Student: The target is Protein ninG: MKKIDLPKLKKKAQEVFNRWIRERDKNFGCISCGGNVDHAGHYFSSGHYTILTFDEINVNGQCLRCNNFLHGNLIHYRMGLVERYGDKIVGELEIKSRNKVKKWDRVELEDIISKYKL

The starting antibody Fv is: VH: EVQLQQSGAELVRPGASVKLSCTTSGFSSDLYFMHWVKQRPEQGLEWIGRLNLIILEPKYDPKFQGKATITVDTSSNTAYLHLSSLTSEDTAVYYCDGERFWKGIDYWGPGTSVTVSS VL: DIVMTQSPSSLTVTTGEKVTMTCKSSQSLYDVYYKINVLTWYQQKPGQSPKLLIYWASTRYSGVPDRFTGSGSGTDFTLSISGVQAEDLAVYYCQNKLVYSNTFGAGTKLELK

A model of the two together, with the target as the first chain:
Amino acid sequence: MKKIDLPKLKKKAQEVFNRWIRERDKNFGCISCGGNVDHAGHYFSSGHYTILTFDEINVNGQCLRCNNFLHGNLIHYRMGLVERYGDKIVGELEIKSRNKVKKWDRVELEDIISKYKL
Amino acid sequence: EVQLQQSGAELVRPGASVKLSCTTSGFSSDLYFMHWVKQRPEQGLEWIGRLNLIILEPKYDPKFQGKATITVDTSSNTAYLHLSSLTSEDTAVYYCDGERFWKGIDYWGPGTSVTVSS
Amino acid sequence: DIVMTQSPSSLTVTTGEKVTMTCKSSQSLYDVYYKINVLTWYQQKPGQSPKLLIYWASTRYSGVPDRFTGSGSGTDFTLSISGVQAEDLAVYYCQNKLVYSNTFGAGTKLELK
């Protein structure tokens, strides 16, 4: 039997993870403005920083306006991260971003789906 | 150092409307919300609503929907509370208040007294 | 709608005594992911605007004396003042700080003998 292809499995893992992020943050609000949580937004984009695709610090709830209209609103995003996690953790995330690329294998993606399903 | 200045006391008749103003000497980048809070004589605090200063969207307590309207003039750093169809129940002190980083209302204005009498 | 119930409505105590007052929420304010409670305490002295006292149920705001202690979790919260001083004469309010709700309790009035 053929297994689900790896790009499709990664997409499913992202959908599961993003749903978990929105649920996690619904009572705290948008990381960048404090408004409603509509999306799971990224500090470092998942397209360019694949190592951070499933990083719980890199991905936070955002409102539609901040994520889409304000293009992620990254200045306020970083301010929100510092308030939520502190300078040290945000600095460690920024250092981790220097190793941009990770290829996610099938086992890792299946583990992510299992870990974050609601 | 955020300072909030509120407009002067108002004496108005039932059925009228009033527009209260609140001017800050400057919005800091970490001031996320401006709240309006009502306190009737010898009574407790009631949250009316807030303006999100990042995305410029108001949110209201359901009890004040249709009674209160919150607006802002960003060119003058002035927020407004418009109260319509005034009754004796609207006699109160109205505070404009600033909040940083979703921790609590950490800047309180001096309040504006509104008296509704025939 | 989240209802915040404070008790007692008033307290009369002597300087130096320990004071305890409570705040009960109609819904849990505990966040299992961040392990904090989204509850805030304010102090309003006679003739003054309120002041932020404690946030996240137990974290003192800058400049607040350590005789003020916030505690509790979920639906039941307590503000304690160890060694009450004359300047602590005030009404104390709790408030939930959820994204969708920001309601206040009715307050607890602290009076000194």

Nothing here has been made or tested, so all structures and binding effects are predictions.

The first candidate is LC p.Asp31Asn, numbering sequentially along the light (LC) and heavy (HC) chains. In CDR-L1, Asp31 rests against target Phe28. Tell me if the mutation is predicted to compromise binding.

Tutor: It isn't; predicted binding strengthens. Asn31 keeps the Phe28 contact and hydrogen-bonds to the backbone of target Arg24. The likely reason is that an amide can donate a hydrogen bond, which a charged carboxylate cannot. This becomes the baseline.

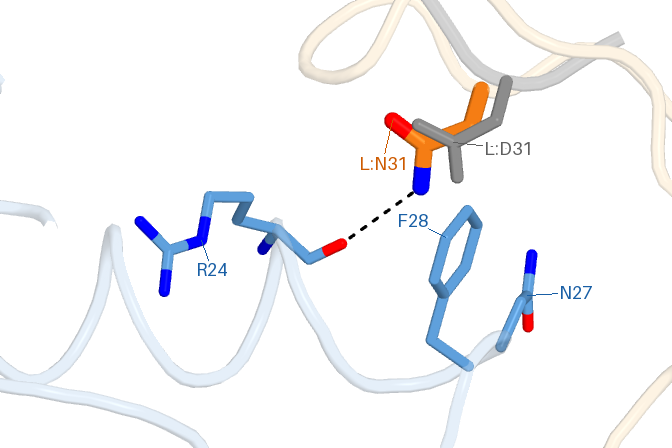
LC p.Asp31Asn beside target Arg24, Asn27 and Phe28, with the old side chain gray, the new one orange and target residues blue. Throughout, dashed lines are the polar contacts of just the one model drawn; the text goes by what most predictions agree on, which may be fewer bonds.

Student: Next is HC p.Ile55Phe + LC p.Val38Phe. Ile55, in CDR-H2, touches target Cys33 and Arg65; Val38, in CDR-L1, touches target Phe28. Do they undermine what the baseline does well?

Tutor: No, they build on it in the predictions. Phe55 extends to target Cys63, Cys66 and Leu70, Phe38 adds target Asn27, and HC Glu57 pairs with target Arg65. The larger rings probably cover more surface, though neither can take the credit alone. Both join the baseline.

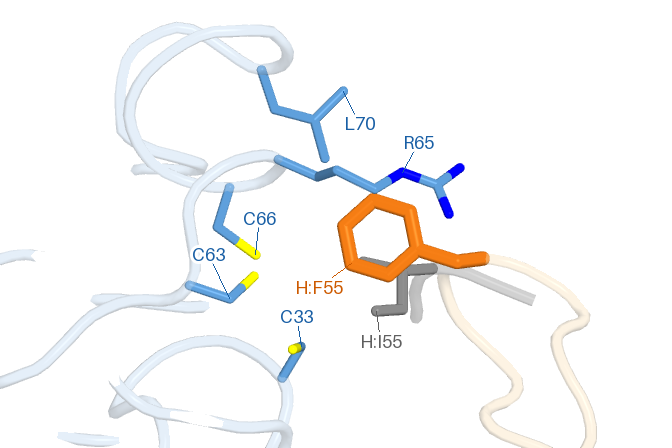
HC p.Ile55Phe with target Cys33, Cys63, Arg65, Cys66 and Leu70.

Student: Does HC p.Phe55Arg + LC p.Tyr33Thr weaken predicted binding? Phe55 covers that cysteine-rich patch, and Tyr33, in CDR-L1, lies against target Trp20, Glu23 and Arg24.

Tutor: Yes, severely. Arg55 keeps only target Cys33 and Cys63, Thr33 loses target Glu23, and the HC Glu57 salt bridge disappears. Losing two rings and bringing a positive charge near target Arg65 could both contribute.

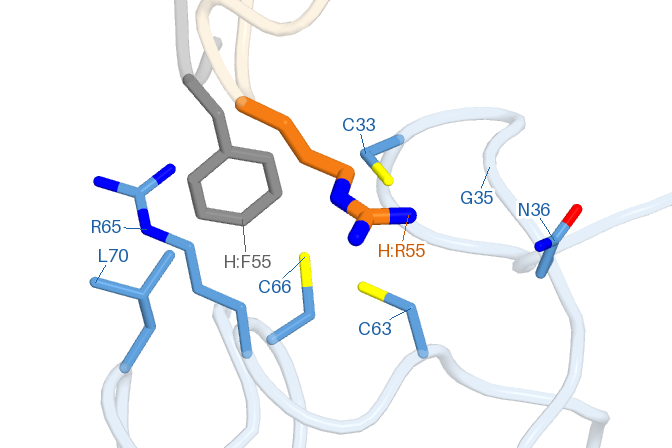
HC p.Phe55Arg with target Cys33, Cys63, Arg65, Cys66 and Leu70.

Student: What is HC p.Tyr32Ser + LC p.Asn31Tyr likely to do to binding? Tyr32, in CDR-H1, touches target Cys33, while Asn31 hydrogen-bonds to target Asn27 and the Arg24 backbone.

Tutor: Likely diminish it greatly. The modelled complex is too uncertain to read contacts from, so I can't separate the loss of one ring from the addition of another.

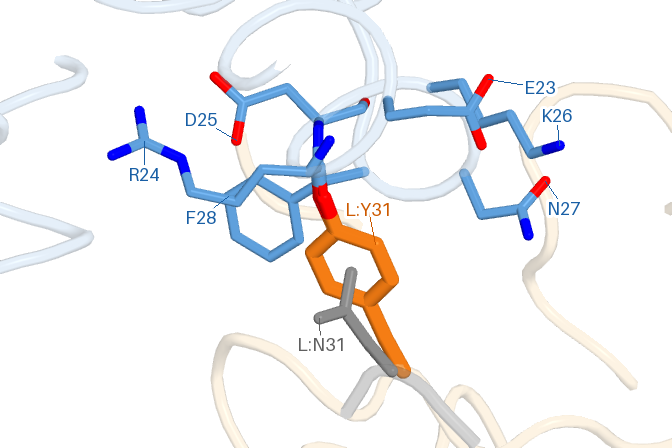
LC p.Asn31Tyr near target Arg24, Asn27 and Phe28.

Student: LC Tyr34, in CDR-L1, hydrogen-bonds to target Arg24, Asp25 and Tyr85, and also lies against Phe28 and Arg84. Tell me if LC p.Tyr34Arg compromises binding.

Tutor: Yes, predicted binding is badly compromised. Arg34 forms a salt bridge with target Asp25 and hydrogen bonds with Asn60 and Tyr85, but sits close to the target's Arg24 and Arg84. Repulsion and the loss of the ring probably outweigh the new pairing.

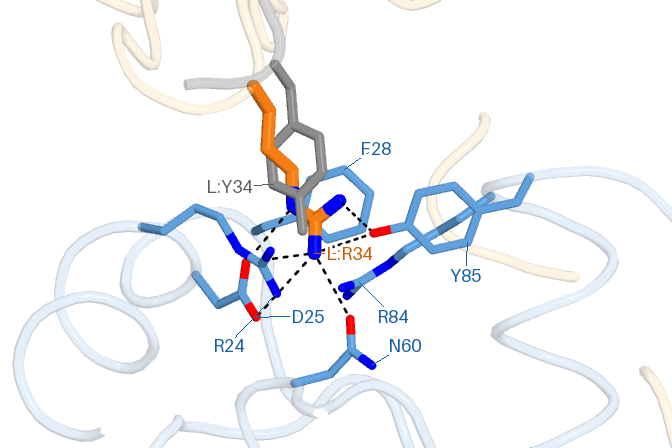
LC p.Tyr34Arg among target Arg24, Asp25, Phe28, Asn60, Arg84 and Tyr85.

Student: Consider HC p.Glu57Asp + LC p.Asn31Tyr. Glu57, in CDR-H2, pairs with target Arg65, and Asn31 bonds to target Arg24 and Asn27. Does this undermine the baseline?

Tutor: Yes, it is predicted to undermine it heavily. Asp57 keeps the salt bridge, and Tyr31 bonds to the target backbone at Glu23, Arg24 and Lys26. However, LC Leu98 and Val99 lose interactions with target Asn27. The bulky ring may displace CDR-L3; both candidates containing it fare poorly, although neither isolates it.

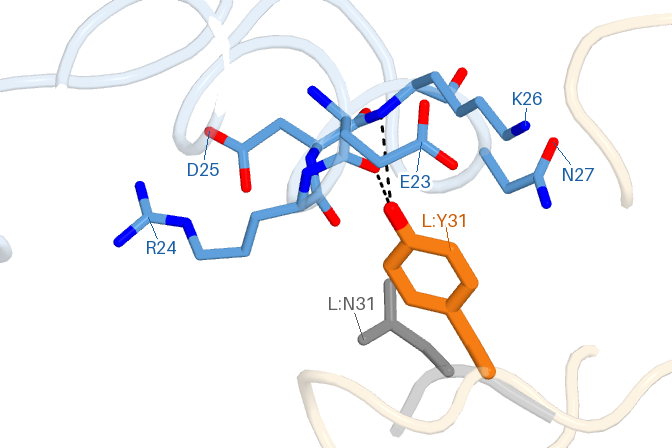
LC p.Asn31Tyr with target Glu23, Arg24, Lys26 and Asn27.

Student: Does HC p.Trp102Phe + LC p.Tyr30Asp weaken binding? Trp102, in CDR-H3, meets target Phe28, Ile31, Gly34 and Gly80; Tyr30, in CDR-L1, has no consistent partner.

Tutor: No, predicted binding looks about the same. Phe102 only grazes target Phe28, Cys30, Ile31 and Arg84, Asp30 brushes target Asn27, and LC Val99 loses its hold on that asparagine. The contacts don't explain why this costs so little. The baseline stays.

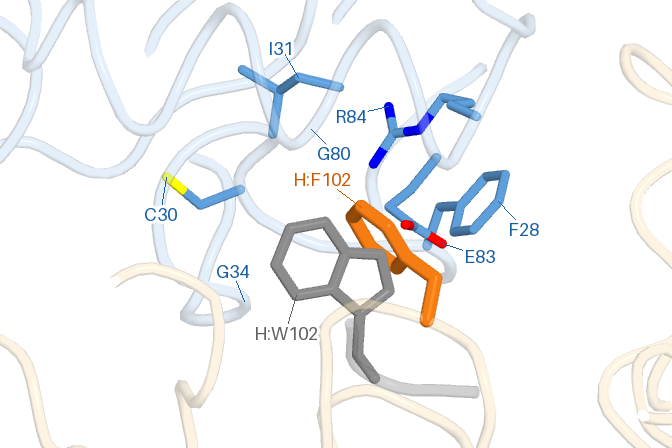
HC p.Trp102Phe near target Phe28, Ile31, Gly80 and Arg84.

Student: What is HC p.Phe55Glu + HC p.Phe101Lys likely to do? Phe55 covers the target's cysteine patch, and Phe101, in CDR-H3, touches target Met79 and Glu83.

Tutor: Likely diminish binding. Glu55 pairs with target Arg65, but HC Glu57 loses that same partner, and the contacts with target Cys63, Cys66 and Leu70 go. Lys101 keeps only target Glu83. The pair seems to give up nonpolar contact for no net gain in salt bridges.

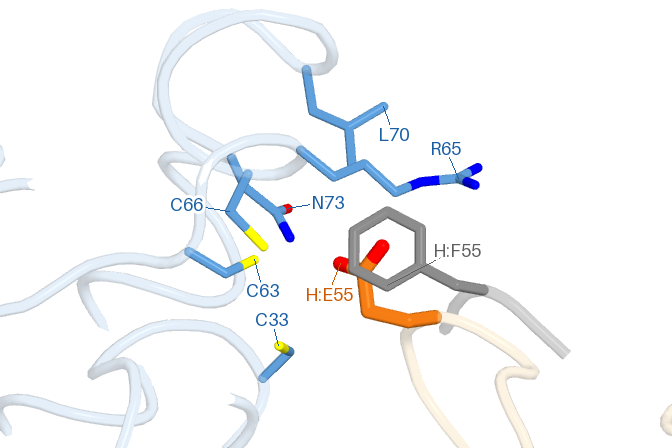
HC p.Phe55Glu with target Cys33, Cys63, Arg65, Cys66 and Leu70.

Student: Tell me if LC p.Tyr33Lys + LC p.Phe38Leu compromises binding. Tyr33 lies along target Trp20, Glu23 and Arg24, and Phe38 against target Asn27 and Phe28.

Tutor: Yes, the predicted loss is large, and no reliable binding arrangement emerges. Removing two rings from CDR-L1 may leave too little to seat the loop, but that is an inference.

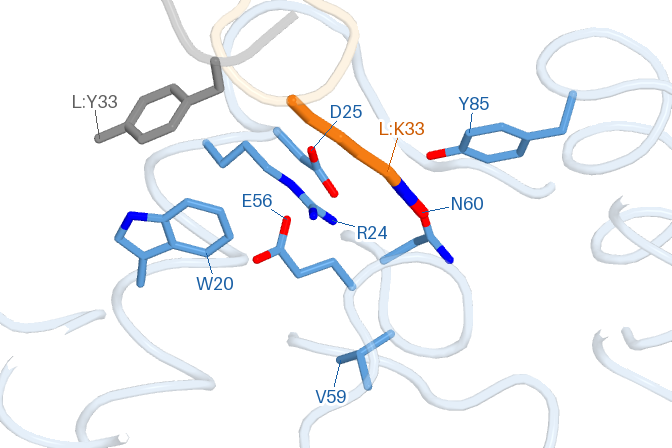
LC p.Tyr33Lys near target Trp20, Arg24 and Asp25.

Student: HC Asn52, in CDR-H2, only brushes target Cys33. Does HC p.Asn52Ser undermine the baseline?

Tutor: No, it keeps pace in the predictions. Ser52 has no lasting target contact, while HC Trp102 picks up target Glu83. The asparagine apparently contributes little here, but with no gain the mutation isn't kept.

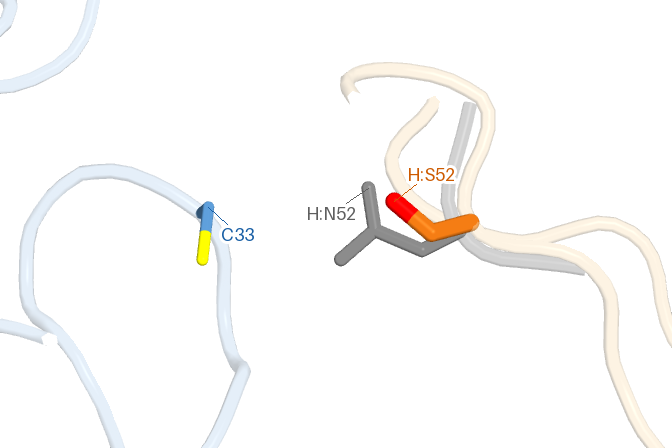
HC p.Asn52Ser beside target Cys33.

Student: Does LC p.Tyr30Asn + LC p.Tyr33Ser weaken binding? Tyr30 makes no regular contact, whereas Tyr33 meets target Trp20, Glu23 and Arg24.

Tutor: Yes, predicted binding drops sharply, with no trustworthy placement on the target. I suspect position 33, since an earlier candidate replaced Tyr30 without apparent cost and serine cannot cover what a ring does.

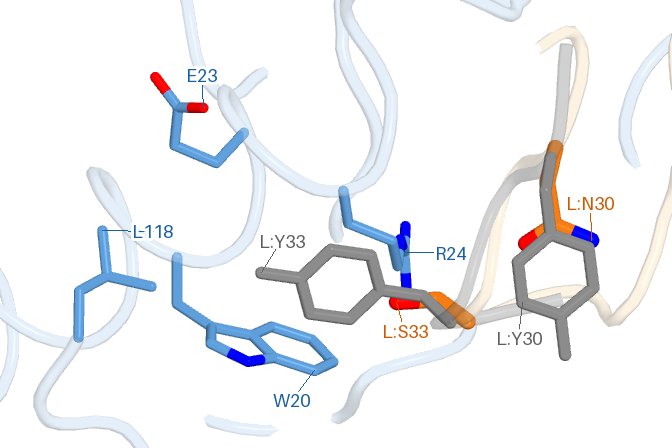
LC p.Tyr33Ser and LC p.Tyr30Asn near target Trp20, Glu23 and Arg24.

Student: What is HC p.Arg50Gly + HC p.Phe101Met likely to do to binding? Arg50, in CDR-H2, grazes target Gly34, and Phe101 rests on target Met79 and Glu83.

Tutor: Likely enhance it. Gly50 has no stable contact, and Met101 only skims the target around Ile31, Gly34, Gly80 and Glu83. The clearer gain is at HC Tyr32, which now reaches target Ser32 and Met79 and bonds to the His76 backbone. Removing bulk may let that tyrosine settle closer. Both mutations enter the baseline, their separate effects unknown.

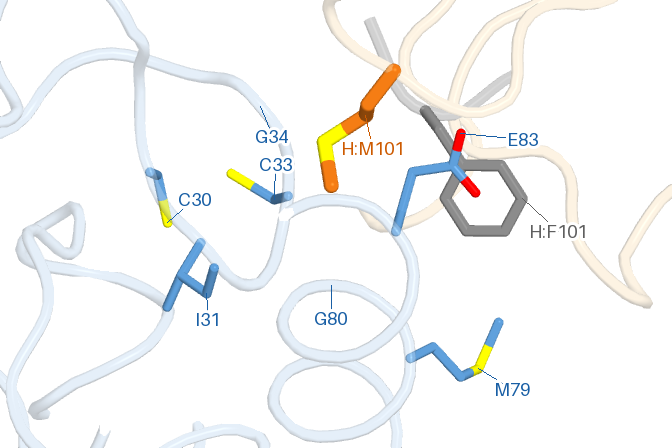
HC p.Phe101Met with target Ile31, Gly34, Met79, Gly80 and Glu83.

Student: Tell me if HC p.Ser29Gly + LC p.Tyr34Arg compromises binding. Ser29, in CDR-H1, brushes target Met79; Tyr34 bonds to target Arg24, Asp25 and Tyr85.

Tutor: Yes, predicted binding is seriously compromised. Gly29 still brushes Met79, while Arg34 again pairs with target Asp25 but crowds the positive Arg24 and Arg84. Since that mutation does similar harm alone, it is the probable cause.

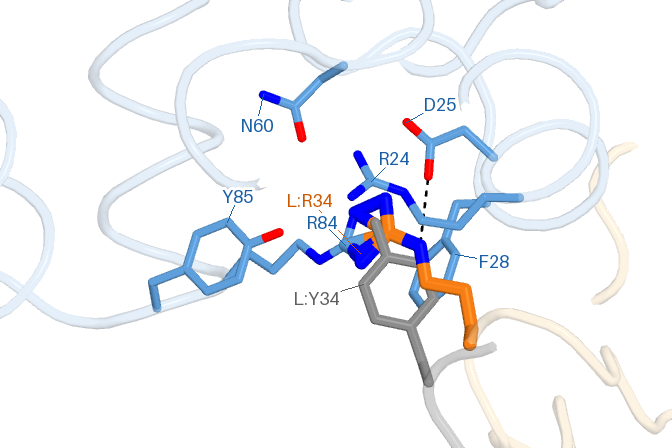
LC p.Tyr34Arg among target Arg24, Asp25, Arg84 and Tyr85.

Student: Does HC p.Tyr32Glu + LC p.Phe38Pro undermine the baseline? Tyr32 now touches target Ser32, Cys33, His76 and Met79 and bonds to the His76 and Gly80 backbone. Phe38 meets target Asn27 and Phe28.

Tutor: Yes, profoundly in the predictions, which yield no dependable complex. Glutamate may suit that partly nonpolar site poorly, and proline could distort CDR-L1. Either might be responsible.

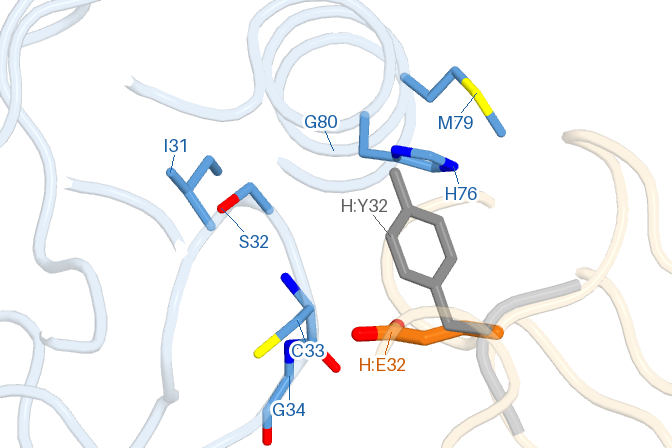
HC p.Tyr32Glu laid onto the earlier design's pose, near target Ser32, Cys33, His76, Met79 and Gly80.

Student: Does HC p.Tyr32Phe + HC p.Phe33Leu weaken binding? Tyr32 makes the contacts just described, and its CDR-H1 neighbor Phe33 touches target Gly34.

Tutor: No, predicted binding looks unaffected. Phe32 loses the hydrogen bonds but still lies against target Ser32, Cys33, His76 and Met79, and Leu33 grazes Cys33. This suggests that the ring at HC position 32 matters more than its hydroxyl. The baseline is unchanged.

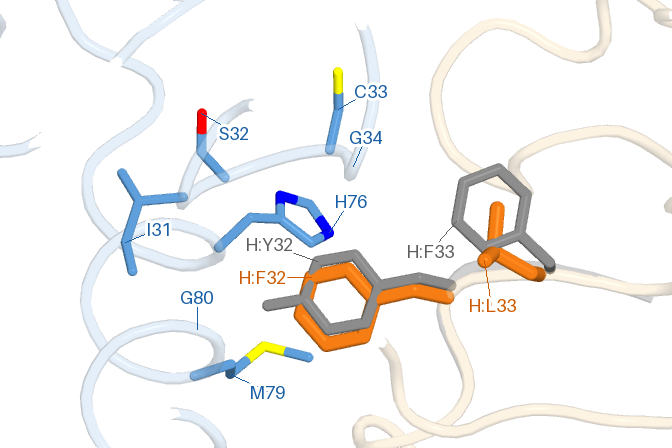
HC p.Tyr32Phe and HC p.Phe33Leu with target Ser32, Cys33, Gly34, His76 and Met79.

Student: What is HC p.Tyr32Thr + LC p.Tyr33Gln likely to do to binding? The first tyrosine spans target Cys33, His76 and Met79, the second target Trp20, Glu23 and Arg24.

Tutor: Likely diminish it drastically. Thr32 retains only target Cys33, Gln33 loses target Glu23, and LC Asn31 no longer bonds to target Asn27. Smaller polar side chains probably cannot replace these broad aromatic surfaces, though their shares of the loss are unclear.

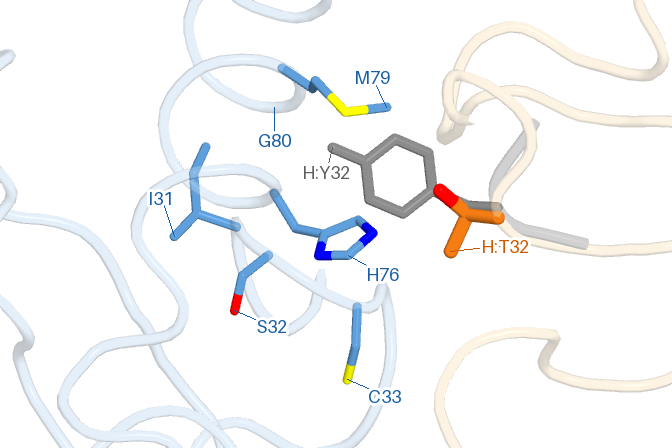
HC p.Tyr32Thr with target Ser32, Cys33, His76, Met79 and Gly80.

Student: HC Ser29 makes only glancing contact with target Met79. Tell me if HC p.Ser29Ala compromises binding.

Tutor: Yes, predicted binding is compromised. Ala29 sits more firmly against Met79, but HC Trp102, while gaining target Gly34, loses Gly80 and a hydrogen bond to the Phe28 backbone. A small shift may spread between the loops; the local contact doesn't explain the loss.

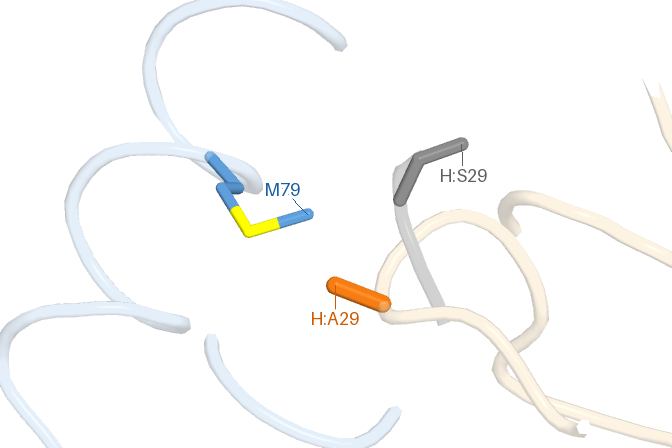
HC p.Ser29Ala beside target Met79.

Student: Which design comes out best overall?

Tutor: The one carrying HC p.Arg50Gly + HC p.Ile55Phe + HC p.Phe101Met + LC p.Asp31Asn + LC p.Val38Phe. It is predicted to bind far better than the starting design, with a confidently modelled interface.

Its sequence is: VH: EVQLQQSGAELVRPGASVKLSCTTSGFSSDLYFMHWVKQRPEQGLEWIGGLNLIFLEPKYDPKFQGKATITVDTSSNTAYLHLSSLTSEDTAVYYCDGERMWKGIDYWGPGTSVTVSS VL: DIVMTQSPSSLTVTTGEKVTMTCKSSQSLYNVYYKINFLTWYQQKPGQSPKLLIYWASTRYSGVPDRFTGSGSGTDFTLSISGVQAEDLAVYYCQNKLVYSNTFGAGTKLELK

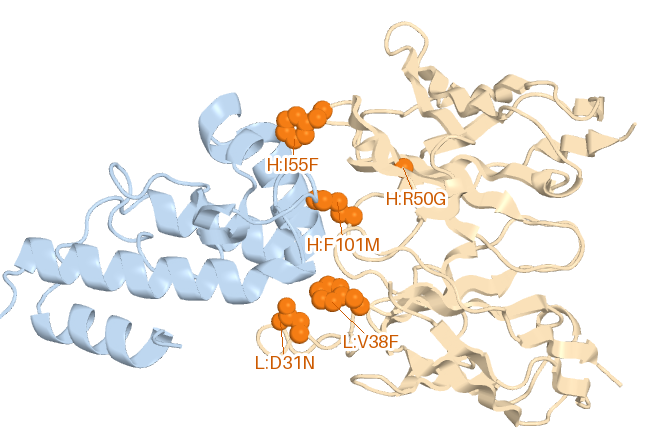
The whole final complex, with the target pale blue, the binder pale orange and side chains that differ from the start as orange spheres.

Student: So what does this target want from a binder?

Tutor: The predictions favor aromatic coverage with well-placed neutral hydrogen bonds. On the light chain, that means Tyr34 between target Arg24 and Arg84, Tyr33 against target Trp20, Phe38 against target Phe28, and a compact amide at 31 for the target's Arg24 backbone. LC Leu98 and Val99 help hold target Asn27.

On the heavy chain, they favor Phe55 over the target's cysteines and Leu70, and tyrosine or phenylalanine at 32 against target His76 and Met79. Gly50 with Met101 may give that ring room, and serine does better than alanine at 29. HC Trp102 bridges target Phe28 and Glu83, though phenylalanine is tolerated in one pairing. Salt bridges join HC Glu57 to target Arg65, and HC Arg100 and Lys103 to target Glu83. HC positions 33 and 52 and LC position 30 look more forgiving.

The predictions disfavor arginine at LC 34 most directly. On evidence from paired mutations, they also disfavor tyrosine at LC 31, charge at HC 55, and losing the ring at HC 32, LC 33 or LC 38.